The binder covers a surface loop of the archaeal large ribosomal subunit protein eL30, where a lysine leads into a short run of nonpolar residues.

Target sequence: MNLDKSIRSAVDSGNVVLGTKETLNRVMTGDAKYIVVAENCEENAKEDLRRYAEISGLDVQEYNGSSVELGEVCGKPFVVSMLAVLEGADSKSEKPGKK

Starting binder sequence: SEERRRALARELRAAIEPYLEPGEEPFTEQELLEILDEAGEQDPPSPEYWRESLPAMRAWRARRRAQ

The two are predicted to dock like this:
Amino acid sequence: MNLDKSIRSAVDSGNVVLGTKETLNRVMTGDAKYIVVAENCEENAKEDLRRYAEISGLDVQEYNGSSVELGEVCGKPFVVSMLAVLEGADSKSEKPGKK
Amino acid sequence: SEERRRALARELRAAIEPYLEPGEEPFTEQELLEILDEAGEQDPPSPEYWRESLPAMRAWRARRRAQ
């Protein structure tokens, strides 16, 4: 499954947060599985993300496309510069009720 | 609140409507409200953010009409 399909699947299952502010906040809580960043994401935000992701040990994947394209992959009517894919409900031994 | 949601929809419309192509149908109030629901914002981003989002808004509207 390519990255586009993985992102869309995560969005459809409710296992993402979208947007720079929400993503950076979520990196600090440690619930994120990996991060995706659009090519045209603002450099200051990318630097903050790299710093937080390094501290948290999170994988950061650079998307080959603009925030418009990333928003379209997510099926959203807005640009997405950054998103976090969350630990899914299919995690083994996971507590119920999270989405 | 409902009043705040409608005010945000009016702001979204004001940000993008002057930038629609001649003859392009305006977004309906329902469409604007759904876009705001998708974004989950308490306060709107800048008008420039919405203008940059226009291609994604158009694609979303096209998918919505196709069902």
């Amino acid at each position: 499954m390519n990255l586009d399909k993985s992102i869309r699947s995560a969005v459809d299952s409710g296992n993402v947060v979208l947007g720079t502010k929400e993503t950076l906040n979520r990196v600090m809580t440690g619930d994120a599985k990996y991060i995706v960043v659009a090519e045209n994401c603002e450099e200051n935000a990318k630097e903050d993300l790299r710093r937080y992701a390094e501290i948290s040990g999170l994988d950061v994947q650079e998307y080959n496309g603009s925030s418009v394209e990333l928003g379209e992959v997510c099926g959203k009517p807005f640009v997405v510069s950054m998103l976090a894919v969350l630990e899914g409900a299919d995690s083994k031994s996971e507590k119920p009720g999270k989405k | 609140s409902e009043e705040r949601r409608r005010a945000l929809a009016r702001e979204l419309r004001a940000a993008i409507e002057p930038y629609l192509e001649p003859g392009e149908e305006p977004f309906t109030e329902q469409e604007l409200l759904e876009i705001l629901d998708e974004a989950g914002e308490q306060d709107p981003p800048s008008p420039e953010y919405w203008r940059e989002s226009l291609p994604a808004m158009r694609a979303w509207r096209a998918r919505r009409r196709a069902q």

All structures here are computed, and the outcomes reflect predicted interface quality, not measured affinity.

The binder is a helical miniprotein of 67 residues. Its second helix meets the target's Lys76, Pro77 and Phe78, while its third runs along Gly75, Pro77, Phe78 and Val79. Each trial makes one replacement in the binder and is compared with the reference, the best design so far, which is initially the starting sequence.

Trial 1 makes the replacement A39P in the second helix, where Ala39 rests against the target's Phe78. The variant underperforms in silico and is set aside. Position 39 trades its Phe78 contact for a backbone hydrogen bond to Lys76. Elsewhere, the binder's Glu41 reaches the target's Gly19 and Thr20, its Tyr49 loses a hydrogen bond to Val79, and its Arg63 comes near the target's like-charged Arg8. Proline cannot donate a helical hydrogen bond, so these scattered changes may reflect a distorted helix.

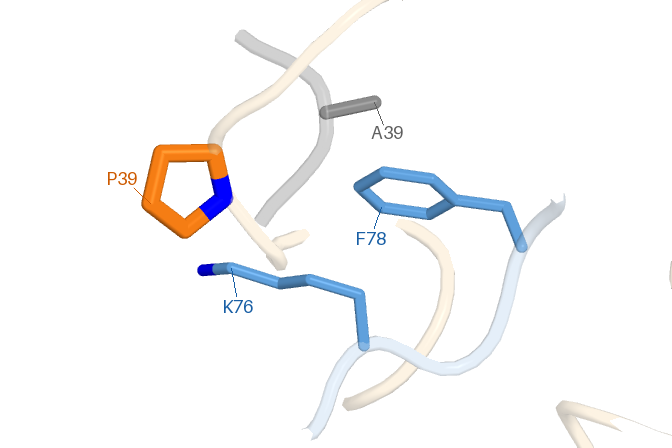
A39P beside the target's Lys76 and Phe78, with the old side chain in gray, the new one in orange and target residues in blue. Only one of the repeated predictions is pictured each time, with dashes for its possible hydrogen bonds; some don't hold up in repeat predictions, and the text doesn't count them.

Trial 2 introduces I35F, also in the second helix, where Ile35 lies against the target's Pro77. It underperforms the reference by a wide margin. The variant cannot be placed on the target with confidence, so its contacts are unknown. A rigid ring may not fit the space that isoleucine occupies.

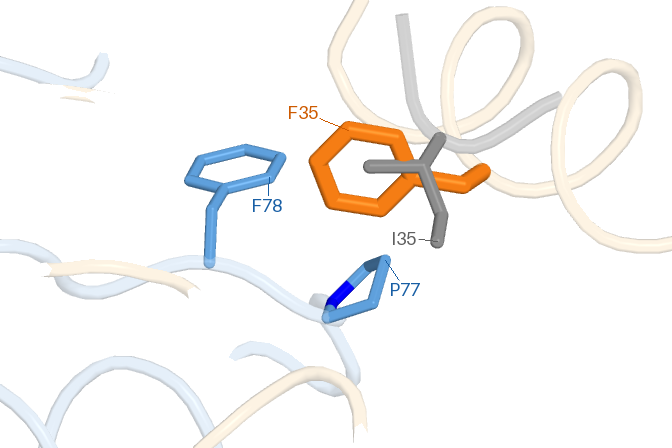
I35F with the target's Pro77 and Phe78.

In trial 3, Y49F removes a hydroxyl group from the third helix. Tyr49 contacts the target's Phe78 and Val79 and forms a hydrogen bond to the Val79 backbone. This design outperforms the reference in silico and takes its place. Phe49 keeps both nonpolar contacts without the hydrogen bond. The ring seems to be what matters, and the hydroxyl may not repay the cost of shedding water at a nonpolar site.

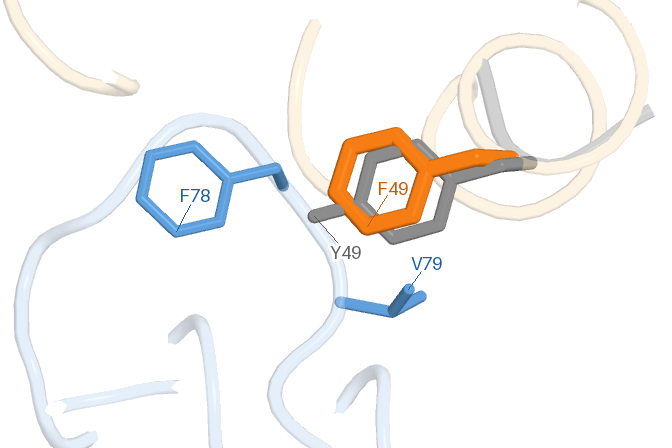
Y49F with the target's Phe78 and Val79.

Trial 4, on the design now carrying Y49F, tests E38M. Glu38, in the second helix, forms a salt bridge with the target's Lys76 and touches Pro77. The result is level with the reference, which is retained. Met38 still touches Pro77, but the salt bridge is gone, as is the contact between the binder's Met57 and Pro77. The charge pair probably contributes little, as is common for salt bridges exposed to water.

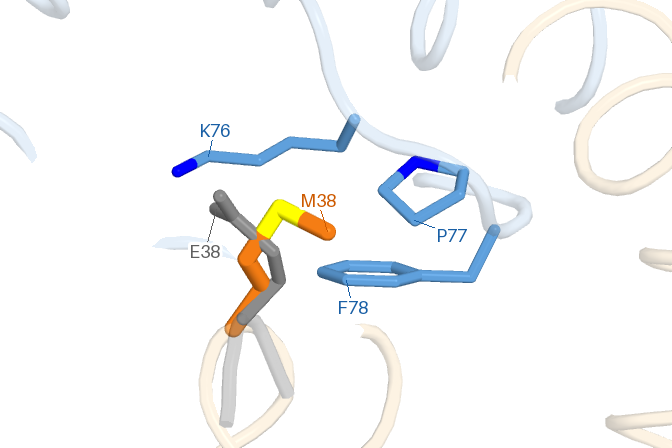
E38M with the target's Lys76, Pro77 and Phe78.

Trial 5 applies F49L to the ring that lies against the target's Phe78 and Val79. In silico, the variant underperforms severely. Leu49 reaches Val79 but not Phe78. Nonpolar character alone appears insufficient, since leucine lacks the length and flat face with which phenylalanine spans the pair.

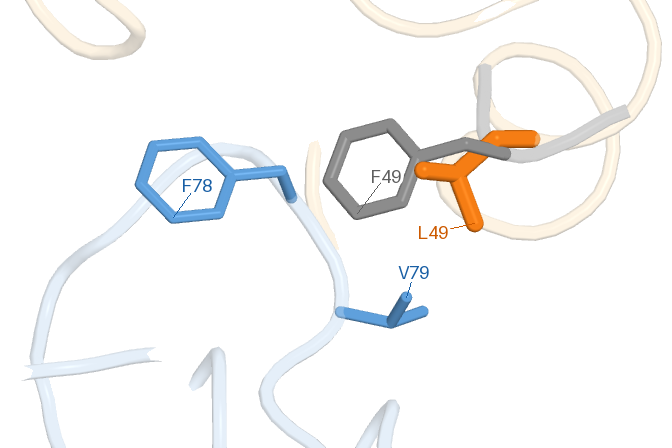
F49L with the target's Phe78 and Val79.

With I35W, trial 6 returns to the isoleucine next to the target's Pro77. The design heavily underperforms the reference. No reliable binding arrangement emerges from the prediction. Tryptophan is bulkier still than phenylalanine, which is consistent with limited room at this position.

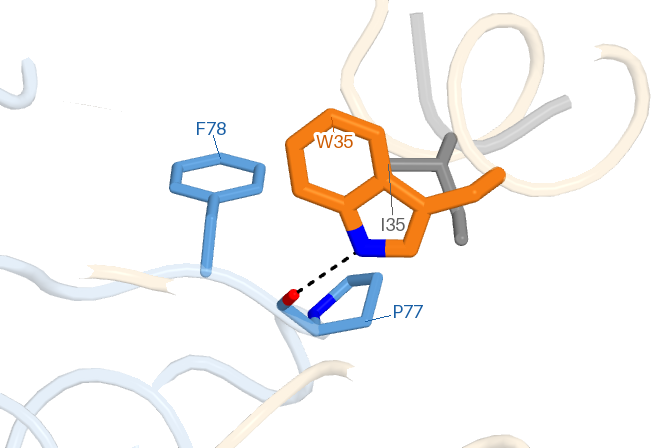
I35W with the target's Pro77 and Phe78.

Trial 7 examines F49T, again exchanging the ring that bridges the target's Phe78 and Val79. This variant falls far short in silico. Thr49 makes no persistent contact with the target. Its short side chain probably leaves the nonpolar patch uncovered, and its branching near the backbone is also less suited to a helix.

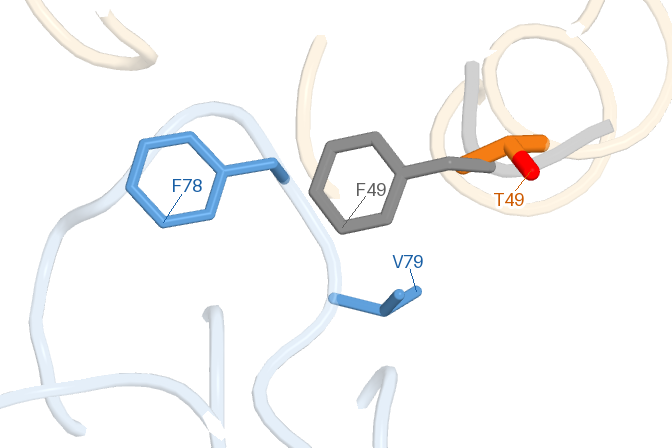
F49T with the target's Phe78 and Val79.

Trial 8 makes M57F in the third helix, where Met57 touches the target's Pro77. The reference outperforms it by a large margin. Phe57 contacts both Pro77 and Phe78, so the contacts alone do not explain the decline. Possibly the flexible methionine adapts to a space in which a rigid ring strains the surrounding packing.

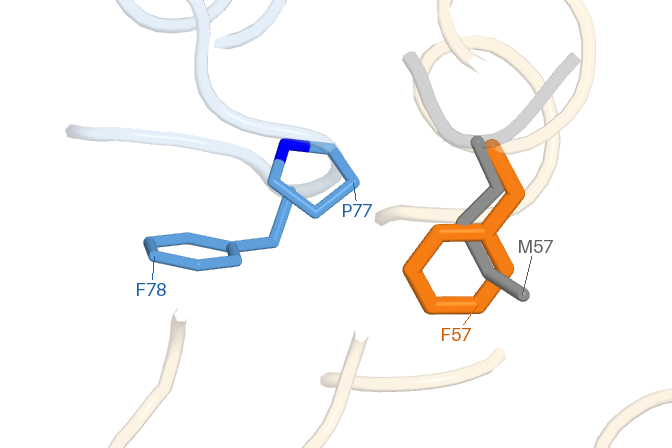
M57F with the target's Pro77 and Phe78.

In trial 9, S53T adds a methyl group in the third helix. Ser53 sits against the target's Phe78 and forms a hydrogen bond to the backbone of Val79. The replacement underperforms sharply in silico. The predicted complex is too uncertain for contacts to be assigned. Because threonine retains a hydroxyl, the likely difficulty is steric: this close to the target backbone, even one added methyl may crowd the site or misdirect the hydrogen bond.

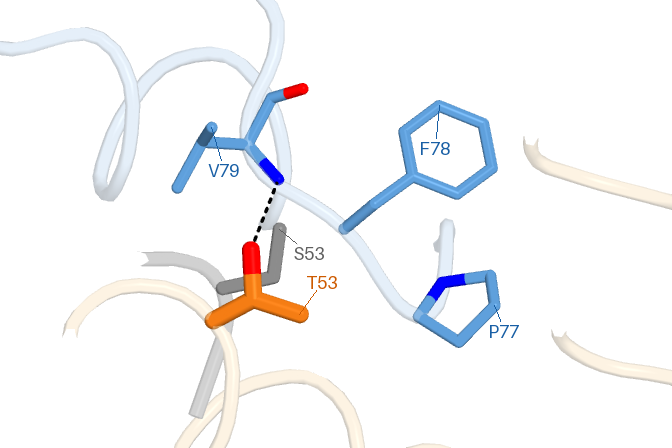
S53T with the target's Pro77, Phe78 and Val79.

Trial 10 puts F49R in place of the aromatic contact with the target's Phe78 and Val79. It underperforms the reference greatly. Arg49 finds no lasting partner on the target. Arginine has ample length, but its charged tip presumably prefers water to this nonpolar surface.

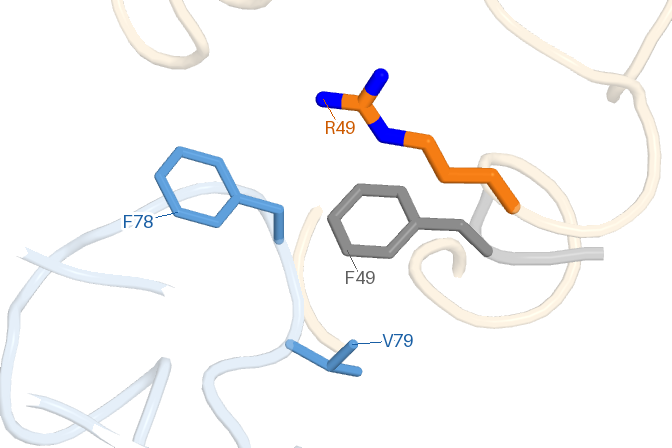
F49R with the target's Phe78 and Val79.

Trial 11 tests A39Q at the alanine touching the target's Phe78. The two designs perform about equally in silico, and alanine stays. Gln39 preserves the Phe78 contact. The position evidently has room for a longer, polar side chain, which suggests that the earlier difficulty with proline lay in its backbone constraints.

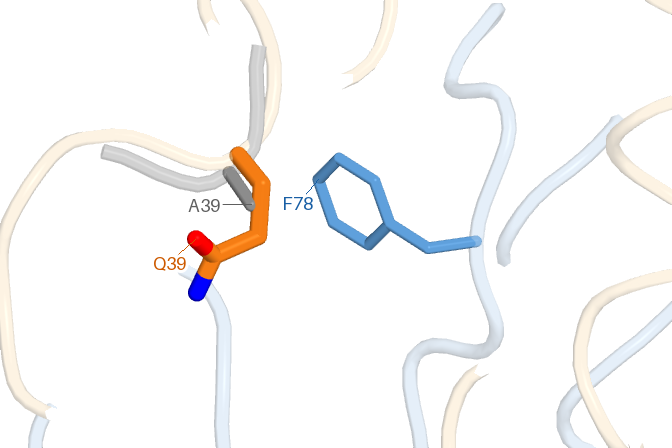
A39Q with the target's Phe78.

Trial 12 introduces I35Y at the isoleucine that meets the target's Pro77. Here the variant underperforms by a wide margin. Tyr35 touches Pro77 and forms a hydrogen bond to its backbone, but the binder shifts on the target, losing the Glu38 salt bridge to Lys76 and the Met57 contact with Pro77. Together with phenylalanine and tryptophan, this suggests that an aromatic ring here is incompatible with the original seating.

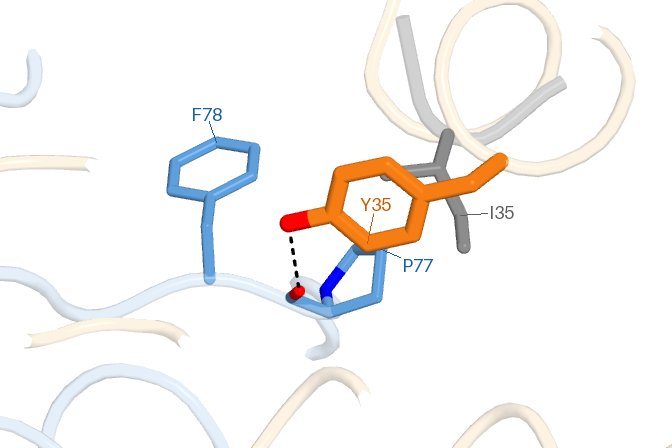
I35Y with the target's Pro77 and Phe78.

Trial 13 makes F49Q, exchanging the ring on the target's Phe78 and Val79 for an amide. The design strongly underperforms in silico. Gln49 retains only the Val79 contact, and the binder's Trp50 now touches Phe78, apparently without compensating. As with leucine, threonine and arginine, the decline accompanies the loss of the contact between position 49 and Phe78.

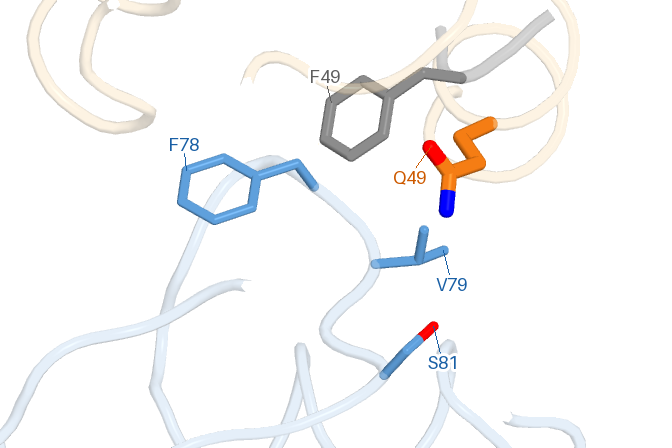
F49Q with the target's Phe78, Val79 and Ser81.

In trial 14, E38S shortens the glutamate that pairs with the target's Lys76 and touches Pro77. It neither outperforms nor underperforms the reference and is not adopted. Ser38 keeps the Pro77 contact without the salt bridge. Since both a long nonpolar side chain and a small polar one are tolerated, the charge appears dispensable.

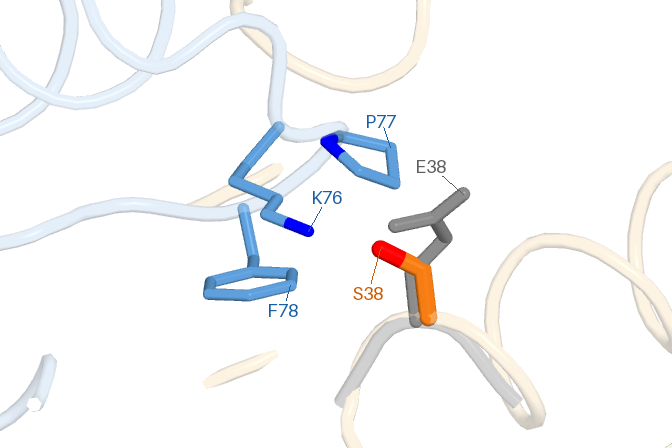
E38S with the target's Lys76, Pro77 and Phe78.

Trial 15 applies R63K late in the third helix. In the current reference, Arg63 only grazes the target's Gly75 and Lys76. Performance in silico is essentially unchanged, so arginine remains. Lys63 makes a similarly faint contact, with the target's Glu72. Both side chains are positive and flexible, and at the rim of the interface neither seems to contribute much.

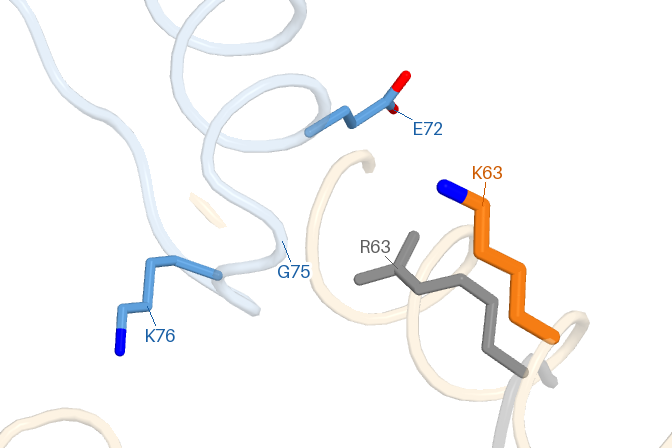
R63K with the target's Glu72, Gly75 and Lys76.

Trial 16 tests S53F at the serine that adjoins the target's Phe78 and bonds to the Val79 backbone. The variant underperforms the reference drastically. Its position on the target cannot be predicted reliably. Phenylalanine removes the hydroxyl and adds considerable bulk, and in light of the threonine result, crowding is the simplest explanation for both.

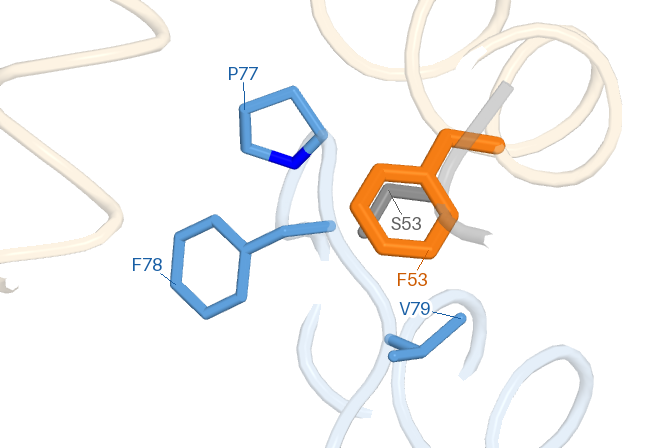
S53F with the target's Pro77, Phe78 and Val79.

Trial 17 makes A56L in the third helix, where Ala56 touches the target's Pro77 and Phe78. This replacement outperforms the reference in silico and is carried forward. Leu56 keeps those contacts and extends to Val79, as well as to Val68, Gly71 and Glu72 on the adjoining target helix. It probably fills a hollow between the helix and the loop that alanine leaves open, burying more nonpolar surface while remaining well suited to the binder's own helix.

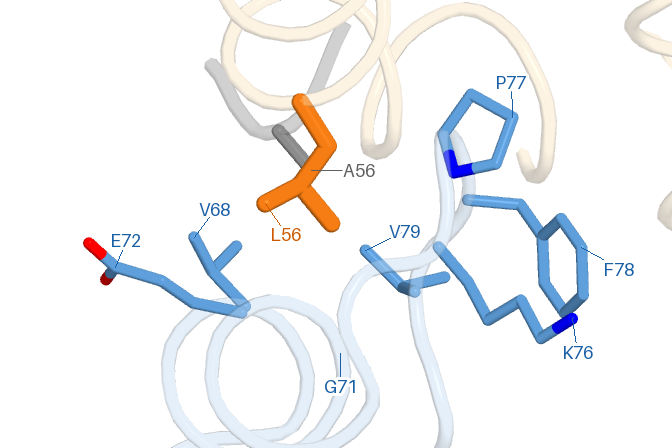
A56L with the target's Val68, Gly71, Glu72, Lys76, Pro77, Phe78 and Val79.

Trial 18, on the design carrying Y49F/A56L, introduces I16V in the first helix, where Ile16 has no consistent contact with the target. The variant matches the reference in silico and is not kept. Val16 likewise stays off the interface, and losing one carbon there probably leaves the binding face undisturbed.

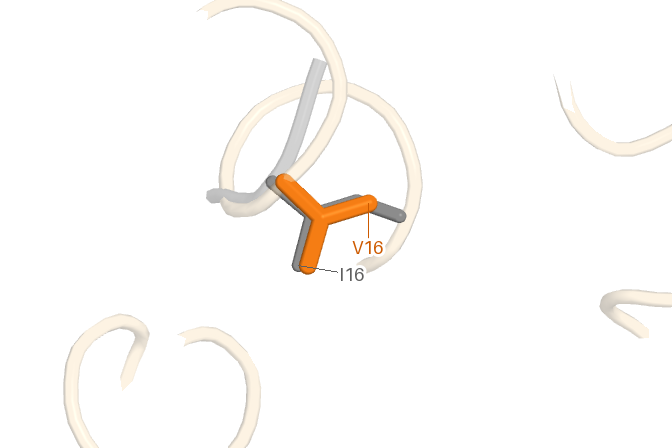
I16V, with no target residue close enough to be drawn.

Trial 19 makes L12I, also in the first helix and at a residue without a stable target contact. The outcome is comparable to the reference, which stands. Ile12 does not engage the target either, and the fold appears to accommodate this exchange of isomers.

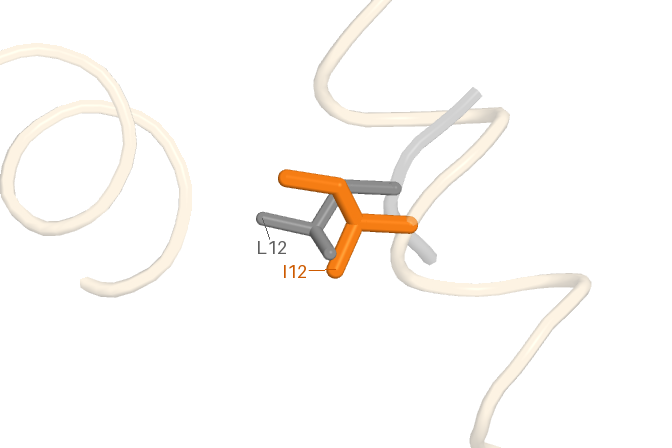
L12I, with no target residue close enough to be drawn.

The best design overall is Y49F/A56L, which far outperforms the starting sequence in silico and has a confidently predicted interface. Its model also shows a salt bridge between Asp43, in a binder loop, and the target's Lys21, whose contribution no trial tests.

Final binder sequence: SEERRRALARELRAAIEPYLEPGEEPFTEQELLEILDEAGEQDPPSPEFWRESLPLMRAWRARRRAQ

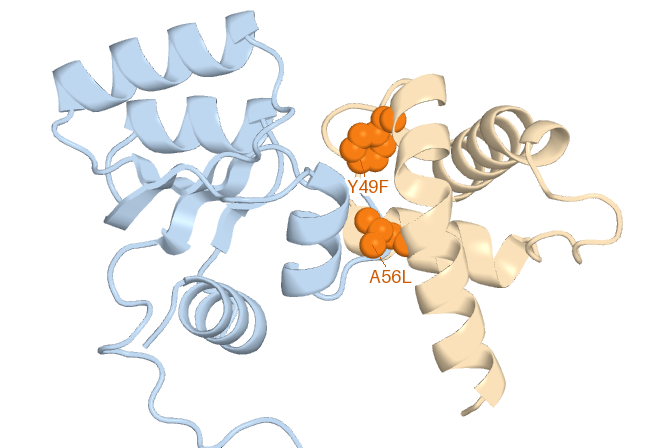
The whole final complex, with the target in pale blue, the binder in pale orange and the side chains changed by Y49F/A56L as orange spheres.

The predictions favor a binder that fits closely around the target's Pro77, Phe78 and Val79 with mostly nonpolar side chains. Binder position 49 is best served by phenylalanine, which spans Phe78 and Val79. Tyrosine does less well, and the nonaromatic residues tried do far worse. Position 56 favors leucine over alanine, reaching from the loop to the target's Val68, Gly71 and Glu72. Between them, position 53 favors a small serine bonded to the Val79 backbone. Around Pro77, the predictions support keeping the binder's Ile35 and Met57, alongside the untested Trp60.

The replacements to avoid, by these predictions, are aromatic rings at 35, phenylalanine at 57, side chains larger than serine at 53 and proline at 39. There is more freedom at 38, where the salt bridge can go, at 39 for glutamine, and at 12, 16 and 63 for conservative exchanges. Added bulk improves the predicted interface only at 56, where the target appears to leave space for it.